Editing an antibody against a DjlA co-chaperone domain protein

The target, a co-chaperone DjlA N-terminal domain-containing protein: MFERLFPRRKPDPKPLPQPTPQLALGALLVRVALADRTYRAAEVGQIDRILAQTFGLKPIEAAKLRATCEALERHAPGTPEFAQILREEVPYEDRKALGDAMWSVALADGARDDDEEIQLLAIETALGLSDADMTAAREKALNAL

The starting antibody Fv: VH: QVQLQQSGAELVKPGASVKLSCKASGYTFTSYYMYWVKQRPGQGLEWIGEINASSGSTNFNEKFKSKATLTVDKSSSTAYMQLSSLTSEDSAVYYCTRDSAFDYWGQGTLVTVSA VL: DIQMTQSPASLSVSVGETVTITCRASENIHKYLAWYQQKQGKSPQLLVYATAYLFDGVPSRFSGSGSGTQYSLKINSLQSEDFGSYYCQHSYGGTWTFGGGTKLEIK

The predicted pose of the binder on its target:
Amino acid sequence: MFERLFPRRKPDPKPLPQPTPQLALGALLVRVALADRTYRAAEVGQIDRILAQTFGLKPIEAAKLRATCEALERHAPGTPEFAQILREEVPYEDRKALGDAMWSVALADGARDDDEEIQLLAIETALGLSDADMTAAREKALNAL
Amino acid sequence: QVQLQQSGAELVKPGASVKLSCKASGYTFTSYYMYWVKQRPGQGLEWIGEINASSGSTNFNEKFKSKATLTVDKSSSTAYMQLSSLTSEDSAVYYCTRDSAFDYWGQGTLVTVSA
Amino acid sequence: DIQMTQSPASLSVSVGETVTITCRASENIHKYLAWYQQKQGKSPQLLVYATAYLFDGVPSRFSGSGSGTQYSLKINSLQSEDFGSYYCQHSYGGTWTFGGGTKLEIK
Repeated sequence: MFERLFPRRKPDPKPLPQPTPQLALGALLVRVALADRTYRAAEVGQIDRILAQTFGLKPIEAAKLRATCEALERHAPGTPEFAQILREEVPYEDRKALGDAMWSVALADGARDDDEEIQLLAIETALGLSDADMTAAREKALNAL
Repeated sequence: QVQLQQSGAELVKPGASVKLSCKASGYTFTSYYMYWVKQRPGQGLEWIGEINASSGSTNFNEKFKSKATLTVDKSSSTAYMQLSSLTSEDSAVYYCTRDSAFDYWGQGTLVTVSA
Repeated sequence: DIQMTQSPASLSVSVGETVTITCRASENIHKYLAWYQQKQGKSPQLLVYATAYLFDGVPSRFSGSGSGTQYSLKINSLQSEDFGSYYCQHSYGGTWTFGGGTKLEIK
């Protein structure tokens, strides 16, 4: 009751961070994992491993980065905008490695459906991967089961 | 904003060569593949080949491997296709298009091979 | 090489109708399929890629679907600006083959 008579200013919500290449990468990995609207522990673990390996992070740092990417994915621009950041900032060879990483997330628990496949193809296309390299990434991931 | 501006129409004799250009603007040229597509009236669309604008690496439809040569000039953001040993079968509109999804297309260059 | 069979070759319809254009691949293309529109005297324009993903600015009356060897483009509530030719294209394995095209004529 006293607080209603003297309302305190609530802090403004923090702005979302500007999408860096690290954040754009992580947001795309999260988006792949959420393609069927179910966020599985195996996919979370795989995202953390990829972030840690790619950016030289300790496990706690990778998990914190993934949590930031989850927030960004919920409130940030669509796939073309994340892909544009990576195309501007990341060499083709590293974007190709990202294609491999996205397939490993999609197959982390051995399951795959049509919605995941369509979304993954759309993301790889937006990253500017050649269709030969997209096909090779798919085949490599399936053979590694 | 993305634009692919192609060179003008060509009228050439059988047996000659022609070099077509495609000038890109509005994006980072070296971040995208460039593709070339042929269209003859009533024959539909045929893919000719691709070039990585960063490395210059190419890949071709087998049908065009001895017909077409692809190059880029990174300093002018321009892709080139040379067609050799022209015949009447090479009379067509030739397009450049960007990216594996072919998301933006040039306006096309008409090549007419006439004796 | 993977062959693409597109049907129908031509279609004459009225504004407001719904049309379906189909493509059949000679072998599984694993959803590596795109659709393009070409108006008379103009360059092709991307409508759909990855089977079902609409390109930016494409009206939602367009939709793509399919899997395996069978793919479709559907145009709901046809508009007068939708006339022209439509092409499917596969890109599986890093090679590209276009369908023969469908000429859509508005009555």

The site is mostly helical, with a hydrophobic stretch (I118, L121, A122), a loop (G128 to S130) and many charges, including R87, D114, D131 and R138. Antibody residues are marked VH or VL and numbered sequentially along each chain; unmarked residues are the target's. All structures here are computer models, and the effects on binding are predicted from them rather than measured.

What does VH A101→S/VL H30→Y do? It comes out behind the starting design in the prediction. VL H30, in CDR-L1, hydrogen-bonds to R138 and rests against it, while VH A101 only grazes T125. The bulkier tyrosine may disturb the R138 contact, but the mutant has no reliable pose, and either edit could be responsible.

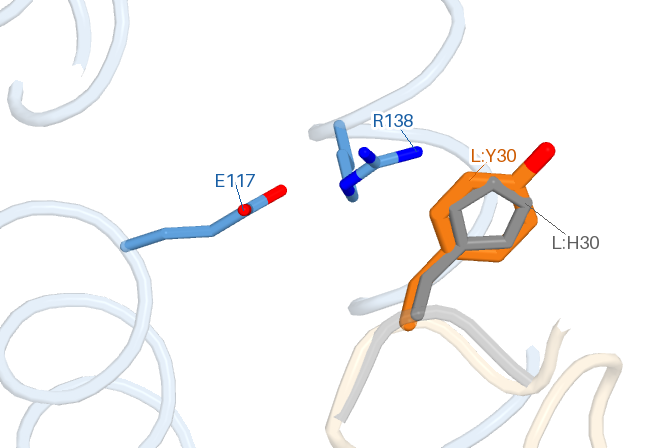
VL H30→Y near E117 and R138, with the old side chain gray, the new one orange and target residues blue. The close-ups each come from a single predicted structure, whose polar contacts are dashed; a bond that most other predictions lack is treated as absent in the text.

How does VL G93→P/VL G94→R fare? It is predicted to diminish binding sharply. Both glycines lie in CDR-L3, where the backbone of VL G93 hydrogen-bonds to T135. Proline restricts the backbone and arginine adds bulk, so the loop may lose its fit, though no dependable pose shows this.

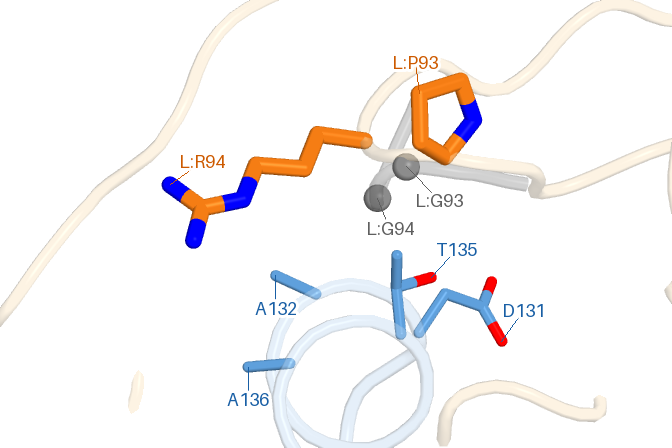
VL G93→P/VL G94→R near D131, A132, T135 and A136.

What about VL W96→N? This edit is predicted to boost binding, and the mutant becomes the running best. The CDR-L3 tryptophan presses against D131, whereas asparagine hardly reaches it. Since contact is lost, the gain may come from giving a charged carboxylate more room and a more polar neighbor.

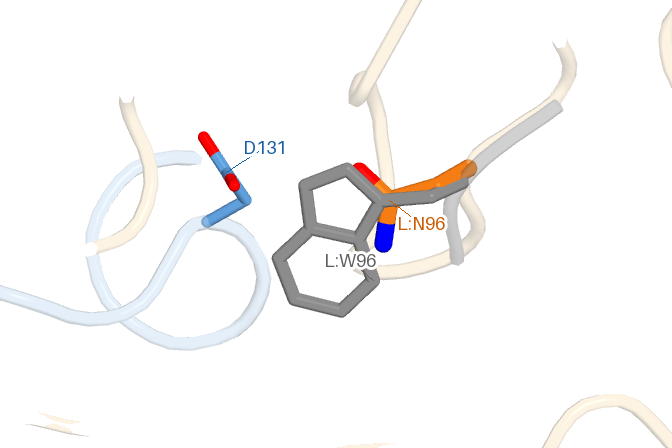
VL W96→N beside D131.

What happens with VH N52→T/VH D99→N? The mutant falls far behind the running best in the prediction and cannot be placed with confidence. VH D99, in CDR-H3, forms a salt bridge with R87 that neutral asparagine cannot make. That is a plausible cost, but VH N52, which brushes the target's Y92, changes too.

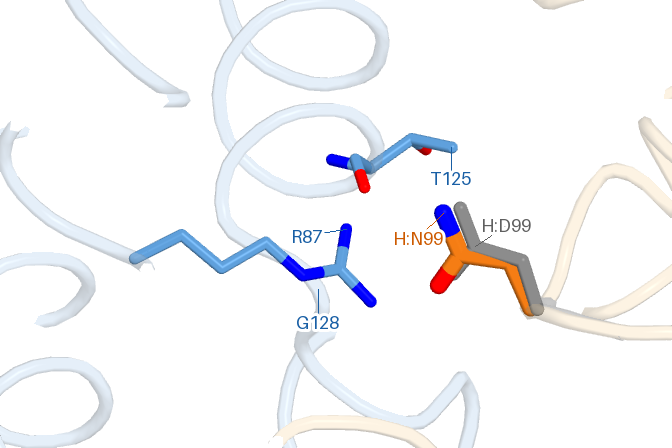
VH D99→N laid onto the earlier design's pose, with R87, T125 and G128.

How does VL G93→Y turn out? It is predicted to be harmful. Tyrosine keeps the backbone hydrogen bond to T135 and adds packing there. However, VL K31 loses its salt bridge with E117, and VL Y32 loses its hydrogen bond to the T135 backbone. The ring seems to gain local contact by displacing CDR-L1.

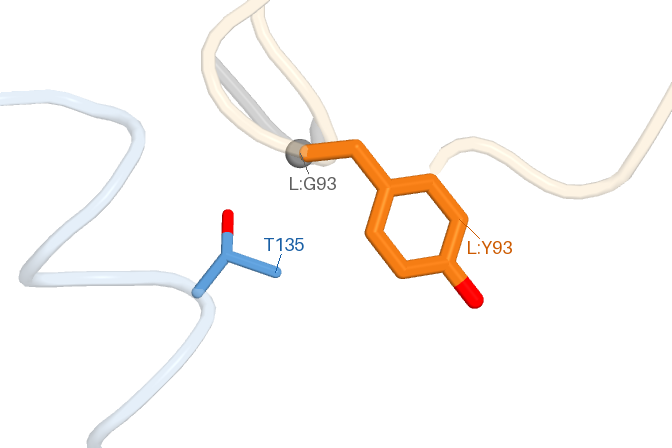
VL G93→Y beside T135.

What comes of VH S31→E/VL S91→A? Predicted binding drops steeply. VH S31, in CDR-H1, makes hydrogen bonds with R87, and VL S91, in CDR-L3, makes one with D131. Alanine has no hydroxyl to offer, and glutamate brings a negative charge near E88. Either could hurt, and there is no trustworthy pose to consult.

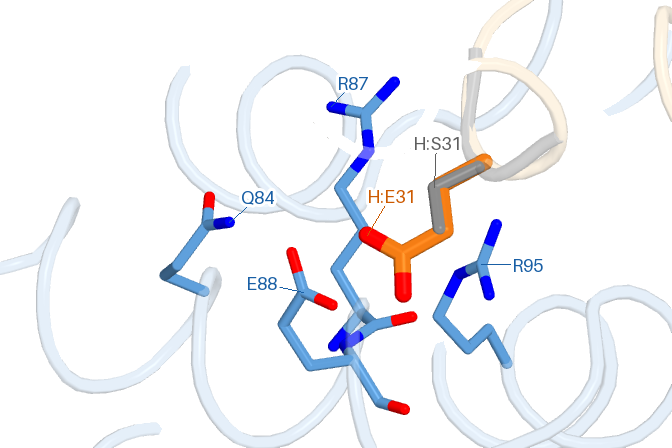
VH S31→E laid onto the earlier design's pose, with Q84, R87, E88 and R95.

And VH S31→N/VL G93→S? This pair comes out far behind in the prediction. Both edits look mild, yet both enlarge residues whose backbones hydrogen-bond to the target, at R87 and T135 respectively. Space may be tight at these spots, although the uncertain pose leaves the cause open.

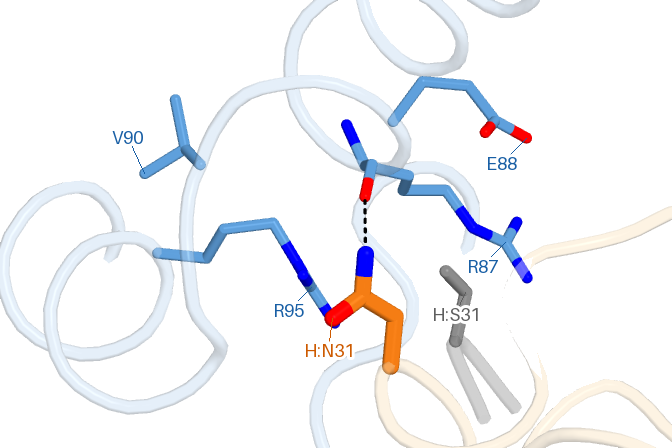
VH S31→N near R87, E88, V90 and R95.

What is the effect of VH N52→L? It is predicted to be very harmful, and no credible pose emerges. This CDR-H2 asparagine has only a glancing contact with the target's Y92, so contacts do not explain the loss. It may help shape its own loop.

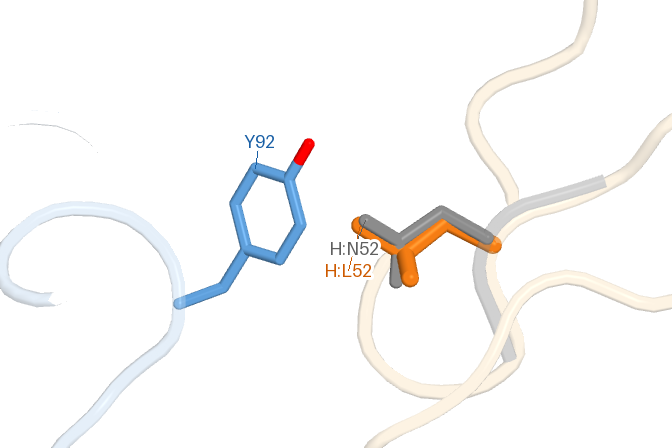
VH N52→L laid onto the earlier design's pose, beside the target's Y92.

Where does VH S100→T/VL K31→H land? It comes out ahead in the prediction and takes over as the running best. In CDR-H3, threonine keeps serine's hydrogen bond to the L129 backbone and adds packing against M134, probably through its extra methyl group. In CDR-L1, histidine gives up lysine's salt bridges with D114 and E117, but hydrogen-bonds to D114 and still lies against I118. Those bridges appear dispensable in this combination, though neither edit can be credited alone.

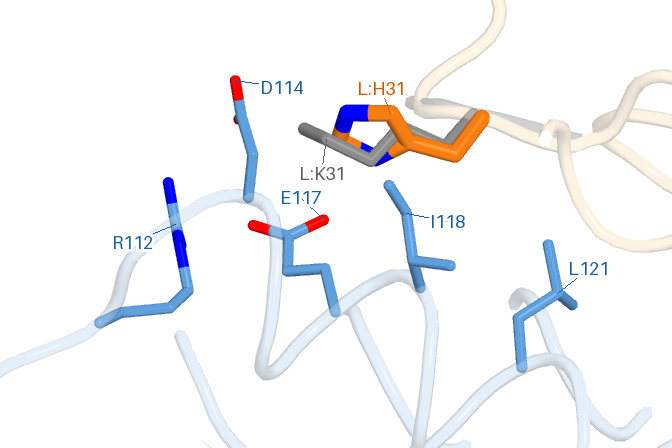
VL K31→H among R112, D114, E117, I118 and L121.

What does VL A52→K/VL Y53→I bring? The pair is predicted to be helpful and is carried forward. In CDR-L2, alanine scarcely meets I118, while lysine lies along it and forms a salt bridge with D115. Isoleucine keeps tyrosine's packing on I118 and A122 but drops Q119. Elsewhere, VL Y92 gains a hydrogen bond to R138, while VL A50 and VL T51 lose contact with A122 and I118 respectively. Together the edits seem to suit a hydrophobic patch with an acidic rim.

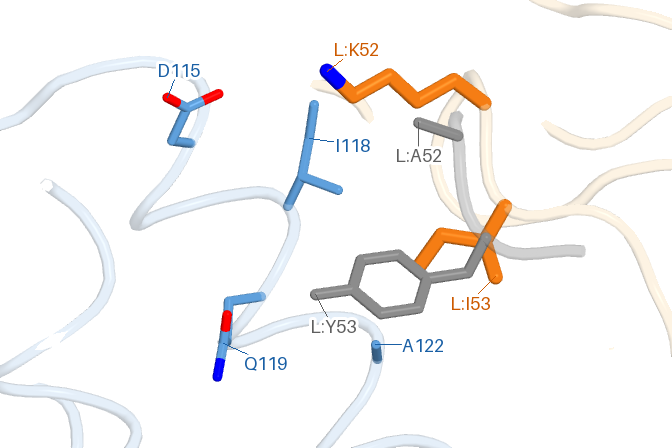
VL A52→K/VL Y53→I with D115, I118, Q119 and A122.

How does VH Y33→D/VH D99→N compare? It trails the running best in the prediction. VH Y33, in CDR-H1, covers the target's Y92 and S130, whereas the short aspartate only skims S130. VH N99 remains near R87 without the salt bridge. Both mutants carrying VH D99→N lose ground, which suggests the charge matters, though each has a second edit.

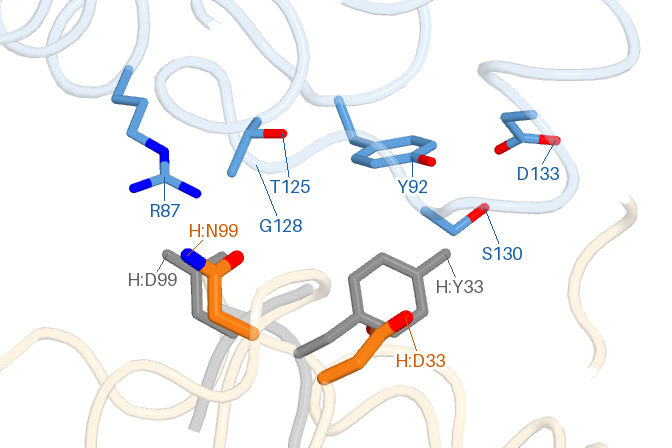
VH Y33→D/VH D99→N near the target's R87, Y92, T125, G128, S130 and D133.

What follows from VH S31→A/VH Y32→H? These CDR-H1 edits are predicted to diminish binding. Alanine keeps its own backbone hydrogen bond to R87 but loses serine's bond to the R87 backbone. Histidine packs against R87 as tyrosine does and adds a hydrogen bond. The new bond may not make up for the lost hydroxyl or the smaller ring.

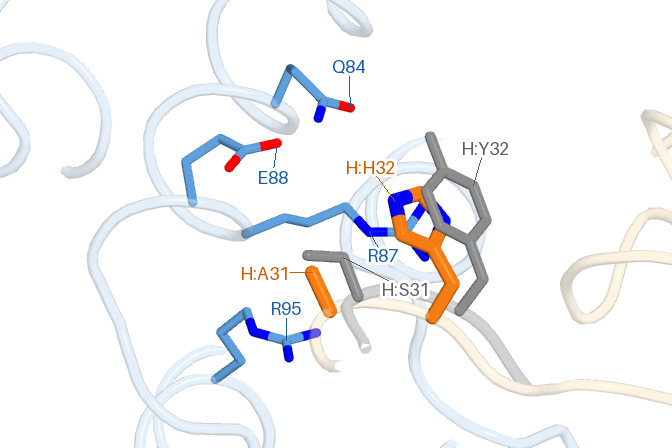
VH S31→A/VH Y32→H with Q84, R87, E88 and R95.

What about VH A101→W/VL I53→S? The prediction puts it far behind. Tryptophan in CDR-H3 gains packing and a hydrogen bond at T125, but serine abandons most of isoleucine's hold on I118 and A122. D131 also loses its bond from VL S91 and finds the like-charged VH E50 close by. Lost hydrophobic cover and charge repulsion probably outweigh the new contacts.

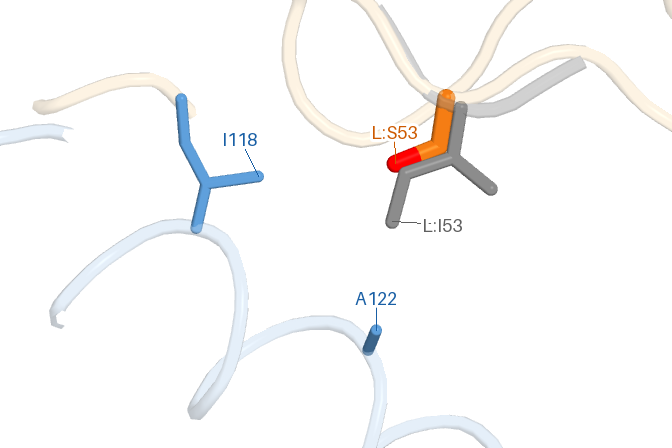
VL I53→S beside I118 and A122.

How does VH S31→H/VH N52→V do? It is predicted to be harmful. Histidine hydrogen-bonds to the backbones of R87 and E88 and reaches V90, P91 and R95. Valine packs against the target's Y92, which asparagine only brushes. VH Y33 and VH E50 also gain contacts on the G128 to S130 loop, but VL S91 loses its bond to D131. The antibody may have shifted, and added contacts do not ensure a better fit.

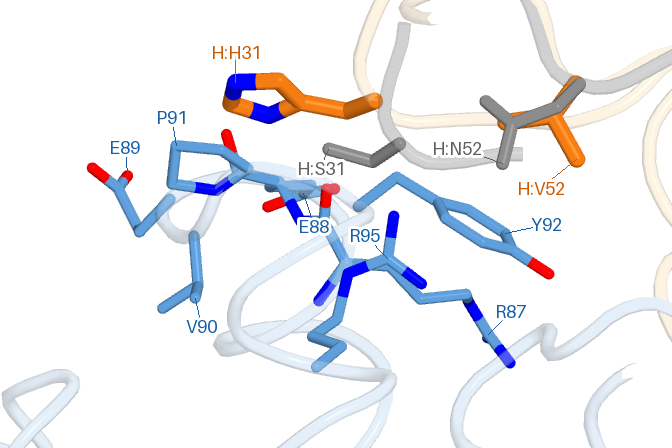
VH S31→H/VH N52→V near the target's R87 to Y92 and R95, with the old binder laid onto the new pose.

The best design overall carries VH S100→T/VL K31→H/VL A52→K/VL Y53→I/VL W96→N. It has a confidently modelled interface and comes out far ahead of the start in the prediction.

Its sequence: VH: QVQLQQSGAELVKPGASVKLSCKASGYTFTSYYMYWVKQRPGQGLEWIGEINASSGSTNFNEKFKSKATLTVDKSSSTAYMQLSSLTSEDSAVYYCTRDTAFDYWGQGTLVTVSA VL: DIQMTQSPASLSVSVGETVTITCRASENIHHYLAWYQQKQGKSPQLLVYATKILFDGVPSRFSGSGSGTQYSLKINSLQSEDFGSYYCQHSYGGTNTFGGGTKLEIK

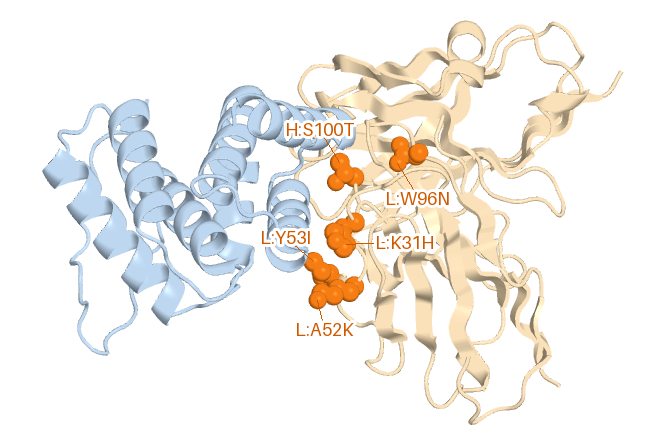
The whole final complex, with the target pale blue, the binder pale orange and side chains that differ from the start as orange spheres.

What does this target want from a binder? Around R87, the predictions favor serine at VH 31, tyrosine at VH 32 and an acid at VH 99. Nearby, they favor aromatic VH Y33 over the target's Y92 and S130, and threonine at VH 100 against M134. Along the I118 to A122 stretch, they favor hydrophobic cover from VL Y32, VL A50 and VL I53, edged by VL H31 bonding to D114 and VL K52 pairing with D115. D131 appears to suit small polar neighbors, VL S91 and VL N96, while VL H30 and VL Y92 supply hydrogen bonds to R138.

The predictions disfavor replacing VL G93 or VH N52, stripping the hydrophobic cover, and crowding D131 with a large ring or another acid. Most of these preferences come from paired edits; only VL W96→N, VL G93→Y and VH N52→L are tested singly.